# Minibinder variants against the probable septum site-determining protein MinC from Clostridia

Target sequence: MPRELVSIKGTREGLVILLDPNREFEDIKLHLKRKMESSRGFFRGARFTVYGQAITGYQRTELENICRQYGLIPSPEISWPFEKKFEQKKAVSPGEPARLVQCVLRSGQEIRHRGSVVIVGNVHPGAQVIAGGSVIIMGSCRGTIHAGAWGNNTATITALKLQPIRLSIAGVTADPTSIPQSSLFPVTARLEKGEIIFGTYCSKATCPVF

Starting binder sequence: SVERTLIKHDGKTYLFAIDDENDEIYLIDLDKDELLWYIILKGYSEEEKEALKKFAYDTFVNVLEDN

Predicted complex (target, then binder):
Amino acid sequence: MPRELVSIKGTREGLVILLDPNREFEDIKLHLKRKMESSRGFFRGARFTVYGQAITGYQRTELENICRQYGLIPSPEISWPFEKKFEQKKAVSPGEPARLVQCVLRSGQEIRHRGSVVIVGNVHPGAQVIAGGSVIIMGSCRGTIHAGAWGNNTATITALKLQPIRLSIAGVTADPTSIPQSSLFPVTARLEKGEIIFGTYCSKATCPVF
Amino acid sequence: SVERTLIKHDGKTYLFAIDDENDEIYLIDLDKDELLWYIILKGYSEEEKEALKKFAYDTFVNVLEDN
Repeated sequence: MPRELVSIKGTREGLVILLDPNREFEDIKLHLKRKMESSRGFFRGARFTVYGQAITGYQRTELENICRQYGLIPSPEISWPFEKKFEQKKAVSPGEPARLVQCVLRSGQEIRHRGSVVIVGNVHPGAQVIAGGSVIIMGSCRGTIHAGAWGNNTATITALKLQPIRLSIAGVTADPTSIPQSSLFPVTARLEKGEIIFGTYCSKATCPVF
Repeated sequence: SVERTLIKHDGKTYLFAIDDENDEIYLIDLDKDELLWYIILKGYSEEEKEALKKFAYDTFVNVLEDN
């Protein structure tokens, strides 16, 4: 059960050191020391900032002092999150949780889930996704997608590039000739009046159809 | 400006960011220290950028975090 308690990300401005907010500070400190030692001086002279929502100013200073021992330079101006406030979210009705899939789906691979599915990756020809809710592909889709597979006719299918072999919502299959040929926008398929229609994902209520 | 949102899903923590300074949006797996996904927005119209930001926000923040 190893977990990354401390993440070090390079940016154009310097290093961002990210802390797991749910771990004990002493464990975070130990892991930071281990990461610095394993770097073998790779970060020497680099500017850095520490991102940790759950630490005190004293704890931040202690982590900064550790990094200084390895030759790093504290620079609080590096892309530090600004304080933001946002309204409380409404409670959501109970339902099957969305599933996150972190991979490229290849021929012969299948994802089956009772809720919605989010794929961070591409869906290749010969791969299949079957979801009880919506399917969202944060890449290109060239496989077979079935959304609302158990009758949810409000389910949608969205991809950054939607070029599926086969696409269906709630048992209705899209006409292959209706699928947009190319798009730089996310394309959403949805069921309207018994037919699958396609539109661009848009911040406004109405979006052009290809 | 850079807008960051921590997302918890299935016991894991992610960082979703909209970076207007570099015209990028991206998702980082904070547990694995890994860039999972990104789009470079340079070259898109303002309407297109707004759509892509909304799509990513709706997906990672509104759909995914409910778990």

None of these binders was made or assayed, so all structures and binding effects are predictions.

1. With D31→E and V61→I, the binder was predicted to bind about as tightly as the starting design, which remained the baseline. Loop position 31 had no stable target contact with either side chain. On the helix, V61 had only grazed target K89, and I61 made no lasting contact. Binder F60 also lost its contact with target V120, at no evident net cost.

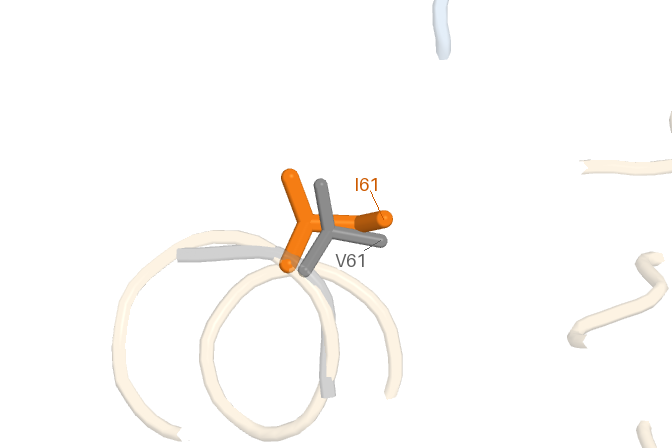
V61→I, with the old binder overlaid on the new pose and no target residue near enough to draw; close-ups show old side chains in gray, new ones in orange and target residues in blue. The close-ups each come from a single predicted structure, whose polar contacts are dashed; a bond that most other predictions lack is treated as absent in the text.

2. When N22→L, F55→T, N62→V and E65→D were applied, binding was expected to weaken, and the baseline was retained. On the helix, F55 had lain against target I136, M138, T158, L160, P186 and Y201, whereas the smaller T55 reached only M138 and P186. Position 65 traded a salt bridge with target K89 for contacts with A91 and the S93 backbone. L22 and V62 merely brushed the target, and binder A51 gained contact with target Y201. Underfilling the largely hydrophobic pocket around position 55 was a plausible cause, though the substitutions were not separated.

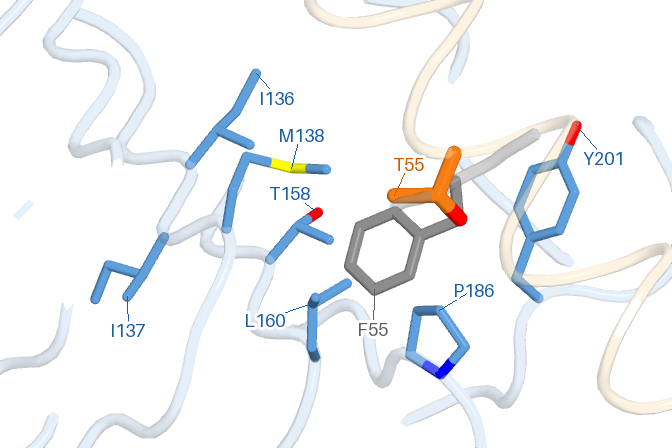
F55→T among target I136, I137, M138, T158, L160, P186 and Y201.

3. For T13→F, the predicted outcome was a gain of affinity, and this variant became the baseline. Position 13, on the second strand, had no stable target contact as either threonine or phenylalanine. The pose shifted, so the effect may have been indirect, but the contacts did not explain it.

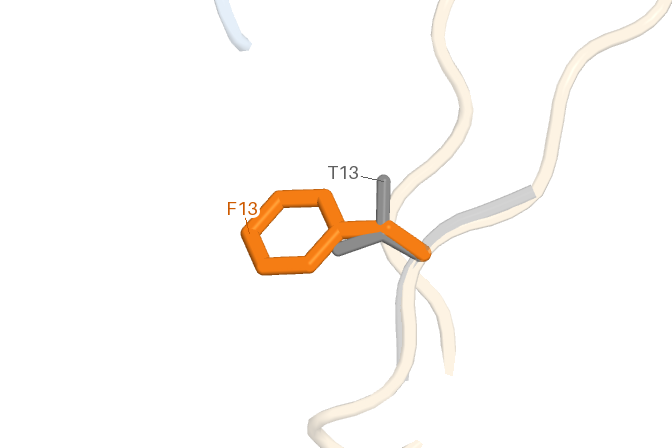
T13→F, with the old binder overlaid on the new pose and no target residue within drawing range.

4. With L6→E and D58→S, the modelled grip on the target loosened sharply, and both were dropped. The variant could not be placed reliably on the target. D58, on the helix, had rested against target Y201 and hydrogen-bonded to it, which a shorter, uncharged serine might not manage. L6 had no stable target contact, but a charge on the first strand could have disturbed the binder's own packing.

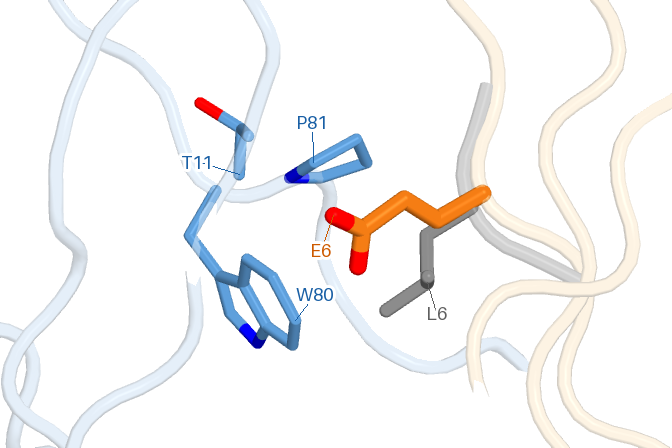
L6→E near target T11, W80 and P81, with the variant overlaid on the earlier pose.

5. In this binder, L64→I, E65→D, D66→N and N67→Q left predicted binding essentially unaltered and were not adopted. I64 met target L100 and V118 just as leucine had, while D65 and N66 made no lasting contacts. Q67 touched target P97 and hydrogen-bonded to the A98 backbone. In the shifted pose, binder R4 formed a salt bridge with target E83 and binder L6 met target F86, but binder L36 left target Q102. The added contacts brought no net benefit.

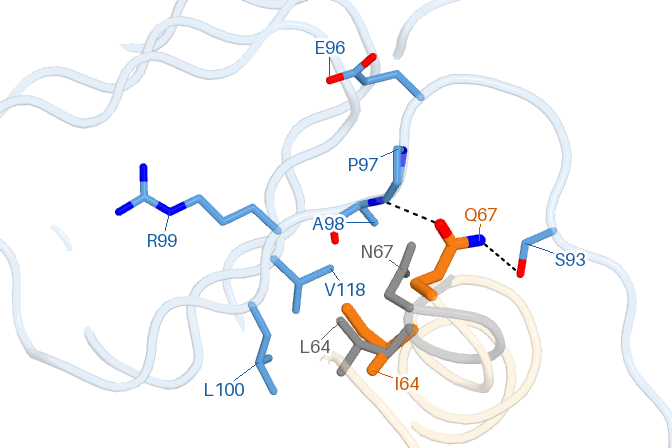
N67→Q and L64→I near target P97, A98, L100 and V118, with the old binder overlaid on the new pose.

6. The variant with Y26→V and F55→Q was predicted to bind far more loosely than the baseline and was discarded. No dependable pose emerged. Glutamine put a polar amide in place of the ring that had filled the pocket by target M138, L160 and P186, probably a poor match for those nonpolar side chains. Y26, on the third strand, had no stable target contact, although shrinking it might have affected the fold.

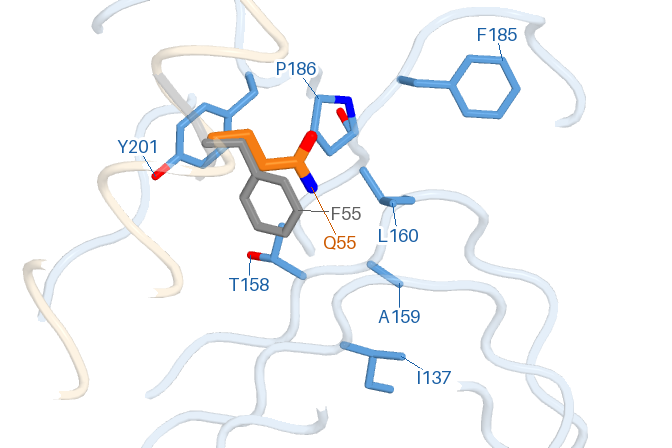
F55→Q near target T158, L160, P186 and Y201, with the variant overlaid on the earlier pose.

7. When Y14→R, I39→L, V61→I and D66→G were applied, binding was expected to weaken greatly, so the baseline stood. The complex could not be modelled with confidence. Two strand residues with hydrophobic partners had been replaced: Y14 had lain against target L100, and I39 against target L160. Arginine brought charge to the first contact, and leucine changed the branching at the second. Either could have mattered, as could glycine's flexibility at position 66, which had only grazed target K89. V61→I had been tolerated in variant 1.

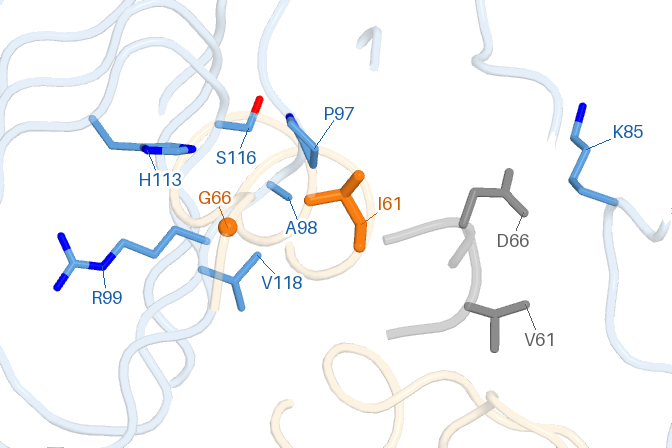
D66→G and V61→I near target K85, P97, A98 and V118, with the variant overlaid on the earlier pose.

8. For L64→M, the prediction was no appreciable change in affinity, and leucine was kept. Methionine, near the end of the helix, preserved the contacts with target L100 and V118. The pose shifted, with binder R4 engaging target E83 and E87 and binder F60 leaving target V120. Together with variant 5, this suggested that position 64 accepted hydrophobic side chains of several shapes.

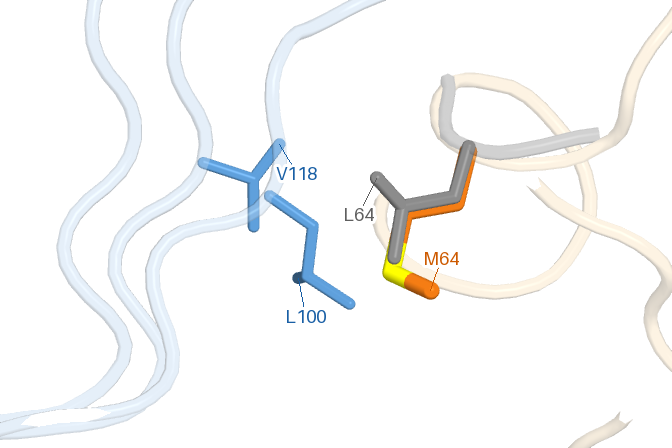
L64→M beside target L100 and V118, with the old binder overlaid on the new pose.

9. With K8→L, K54→S, D58→E and L64→M, the modelled grip loosened, and the set was rejected. The pose moved. S54 kept lysine's contact with target Y201 and added a backbone hydrogen bond, but E58 only skimmed that tyrosine and lost the hydrogen bond aspartate had made. Position 8 remained without stable target contact, and M64 still met target L100 and V118. Since L64→M alone had been neutral, suspicion fell on the other substitutions, particularly the longer acid at 58.

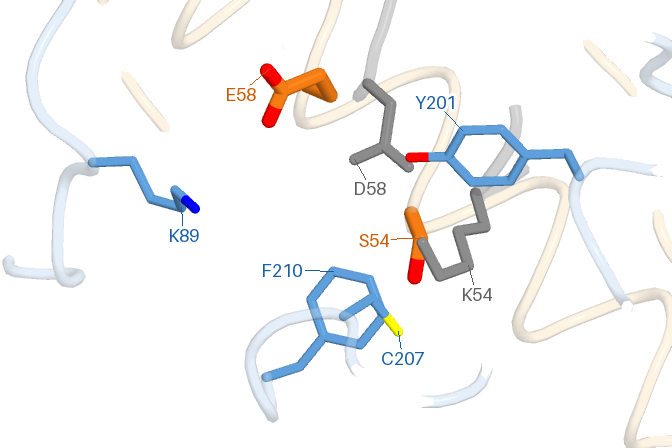
K54→S and D58→E near target K89, Y201, C207 and F210.

10. In this binder, F55→Y and E65→D greatly reduced predicted binding, and neither was kept. Tyrosine retained most of the pocket contacts and hydrogen-bonded to the target I137 backbone, but lost target I136. As the pose shifted, binder I39 left target L160 and binder D58 lost its hold on target Y201. Position 65 had no stable contact before or after, and E65→D had been tolerated in variant 5. The likelier explanation was that making room for the tyrosine hydroxyl displaced neighboring contacts.

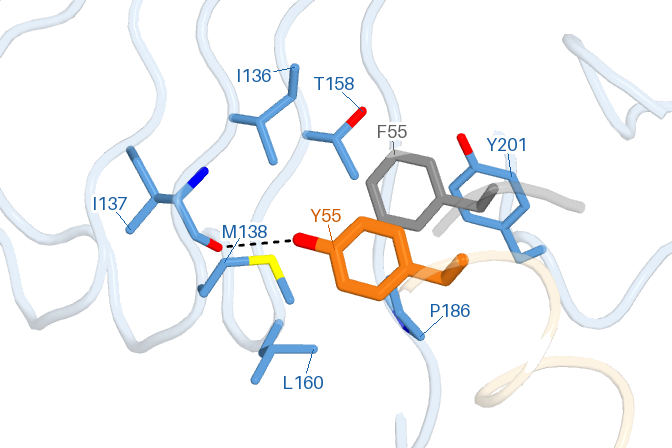
F55→Y among target I136, I137, M138, T158, L160, P186 and Y201.

11. With Y44→K and V61→I, the binder was predicted to be tighter than the baseline, and both were carried forward. Neither loop position 44 nor helix position 61 had a stable target contact before or after. The new contacts lay elsewhere: binder H9 hydrogen-bonded to the target A98 backbone, binder E47 met target F185, and binder E48 met target L184. Changing the loop before the helix may have helped seat those glutamates, but Y44→K was not tried alone.

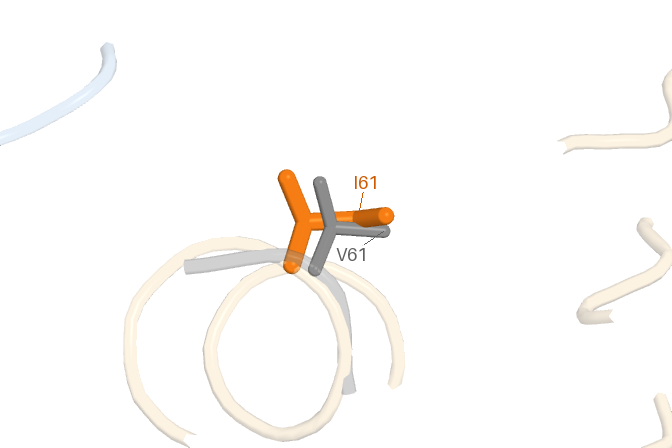
V61→I, with the old binder overlaid on the new pose and no target residue close enough to show.

12. When L36→Y, A51→F, F55→M and T59→V were applied, binding was expected to weaken severely, and the baseline was unchanged. No trustworthy pose was found. All four positions had touched the target: L36 at Q102, A51 at F185 and Y201, F55 throughout its pocket, and T59 at V118, I136 and M138. Rings at 36 and 51 may have crowded the interface, while methionine lacked phenylalanine's flat face and valine lacked threonine's hydroxyl. The individual effects could not be distinguished.

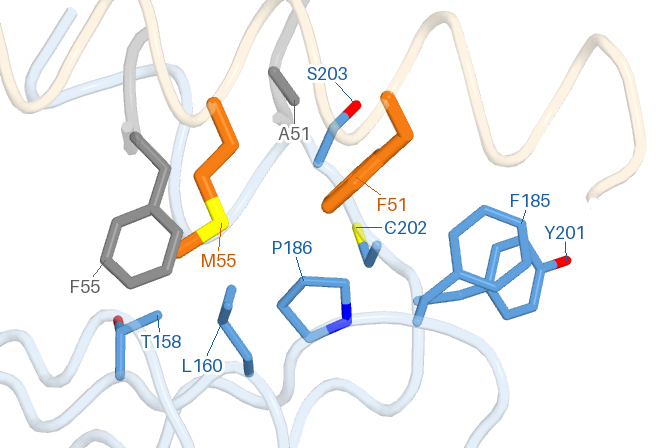
F55→M and A51→F near target T158, L160, F185, P186 and Y201.

13. For K12→R, the predicted outcome was about the same affinity, so lysine stayed. The substitution preserved the positive charge at a second-strand position where neither side chain made a lasting target contact.

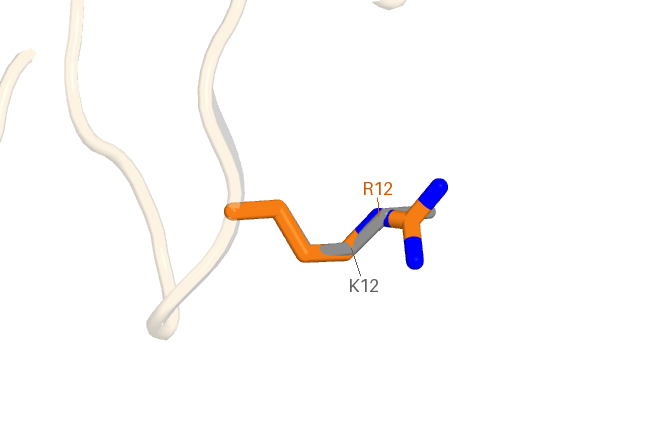
K12→R, with the old binder overlaid on the new pose and no target residue near enough to draw.

14. With F13→Q, the modelled grip neither tightened nor loosened appreciably, and phenylalanine was retained. In this baseline F13 rested against target S38, whereas Q13 only brushed target K35. Despite the gain in variant 3, an aromatic ring here did not appear necessary.

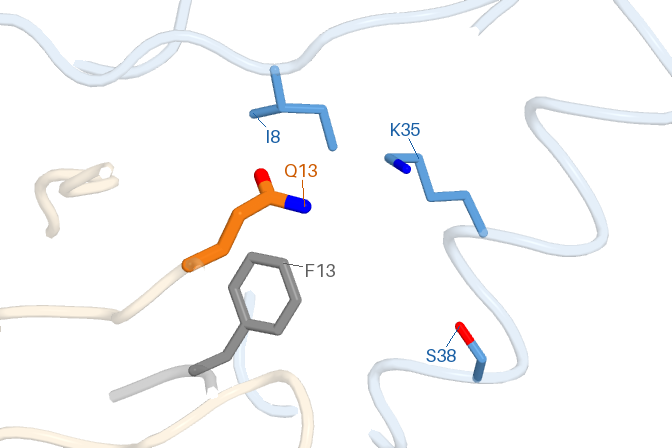
F13→Q near target I8, K35 and S38.

15. In this binder, K54→W and T59→N sharply reduced predicted binding and were discarded. K54 had lain against target F86 and Y201, but tryptophan met F82 and T206 instead. N59 kept target I136 and hydrogen-bonded to Y201, while losing V118 and M138. In the shifted pose, binder L15, E48 and F55 lost target F42, L184 and I136, respectively. The bulky indole, the polar amide on a hydrophobic patch, or both may have unseated the helix.

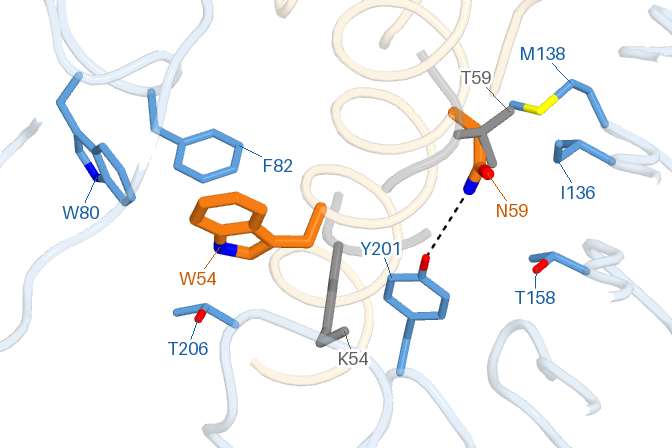
T59→N and K54→W near target F82, I136, M138, Y201 and T206.

16. The variant with K12→R, L36→I, Y38→K and N67→Q was predicted to be tighter and became the baseline. On the fourth strand, I36 kept leucine's contact with target Q102. R12, K38 and Q67 made no stable target contacts, and N67 had made only glancing ones. Binder D29 gained a hydrogen bond to target Q102, while binder K54 left target F86. K12→R alone had been neutral. The strand substitutions may have improved the fit around target Q102, but neither was isolated.

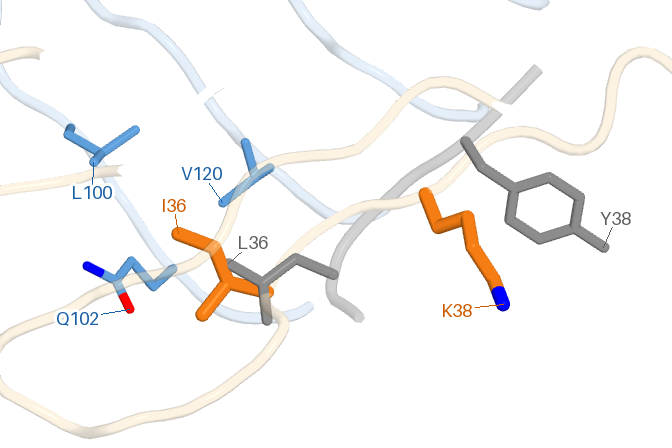
L36→I and Y38→K near target L100, Q102 and V120.

17. When E47→L, K54→W, E65→W and D66→F were applied, binding was expected to weaken greatly, and none was kept. The pose shifted. L47 preserved the contact with target F185 and F66 reached target F86, but W65 gave up a salt bridge with target K9 and only grazed it. W54 left target Y201 for K204. As in variant 15, tryptophan at 54 failed to keep the Y201 contact, suggesting a poor fit, though the lost salt bridge could also have contributed.

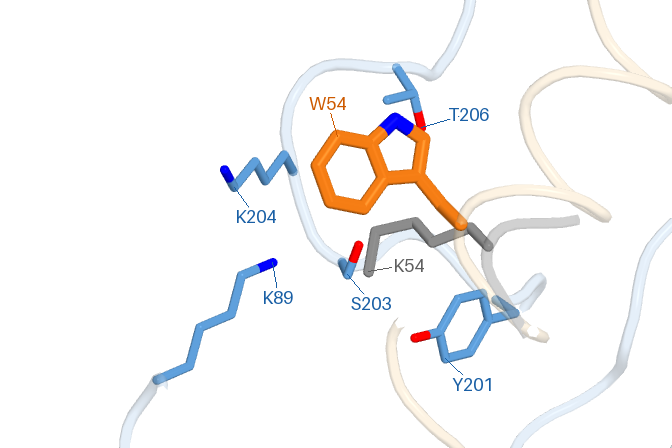
K54→W near target K89, Y201, S203, K204 and T206.

The best design was variant 16, which carried K12→R, T13→F, L36→I, Y38→K, Y44→K, V61→I and N67→Q. Its interface was modelled with confidence, and it was predicted to bind far better than the starting design.

Final binder sequence: SVERTLIKHDGRFYLFAIDDENDEIYLIDLDKDELIWKIILKGKSEEEKEALKKFAYDTFINVLEDQ

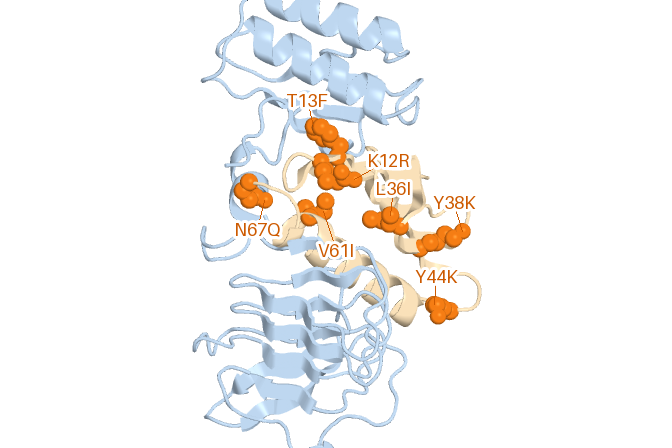
The whole final complex, with the target in pale blue, the binder in pale orange and side chains that differ from the start as orange spheres.

Overall, the predictions favored an intact hydrophobic core, centered on binder F55 in the pocket formed by target I136, M138, T158, L160, P186 and Y201. Every variant with threonine, glutamine, methionine or tyrosine there fared worse, although each carried other substitutions. Binder W37, T59, F60, V63 and L64 covered the adjoining patch of target L100, V118, V120, I136 and M138, with isoleucine or methionine also acceptable at 64. Binder Y14 lay against target L100, I39 against L160, and L15 and I28 against F42.

At the rim, the favored design held target Y201 with a small A51, a flexible K54 and a short, hydrogen-bonding D58. Binder Y14, D29 and K32 hydrogen-bonded to target Q102, and binder E65 paired with target K9. The predicted gains came from substitutions mostly outside direct contact and left the core side chains in place. The predictions argued against replacing F55 or D58, putting bulky rings at 51 or 54, and introducing charged or amide side chains at hydrophobic contacts such as 14 and 59, even where a substitution offered a new hydrogen bond.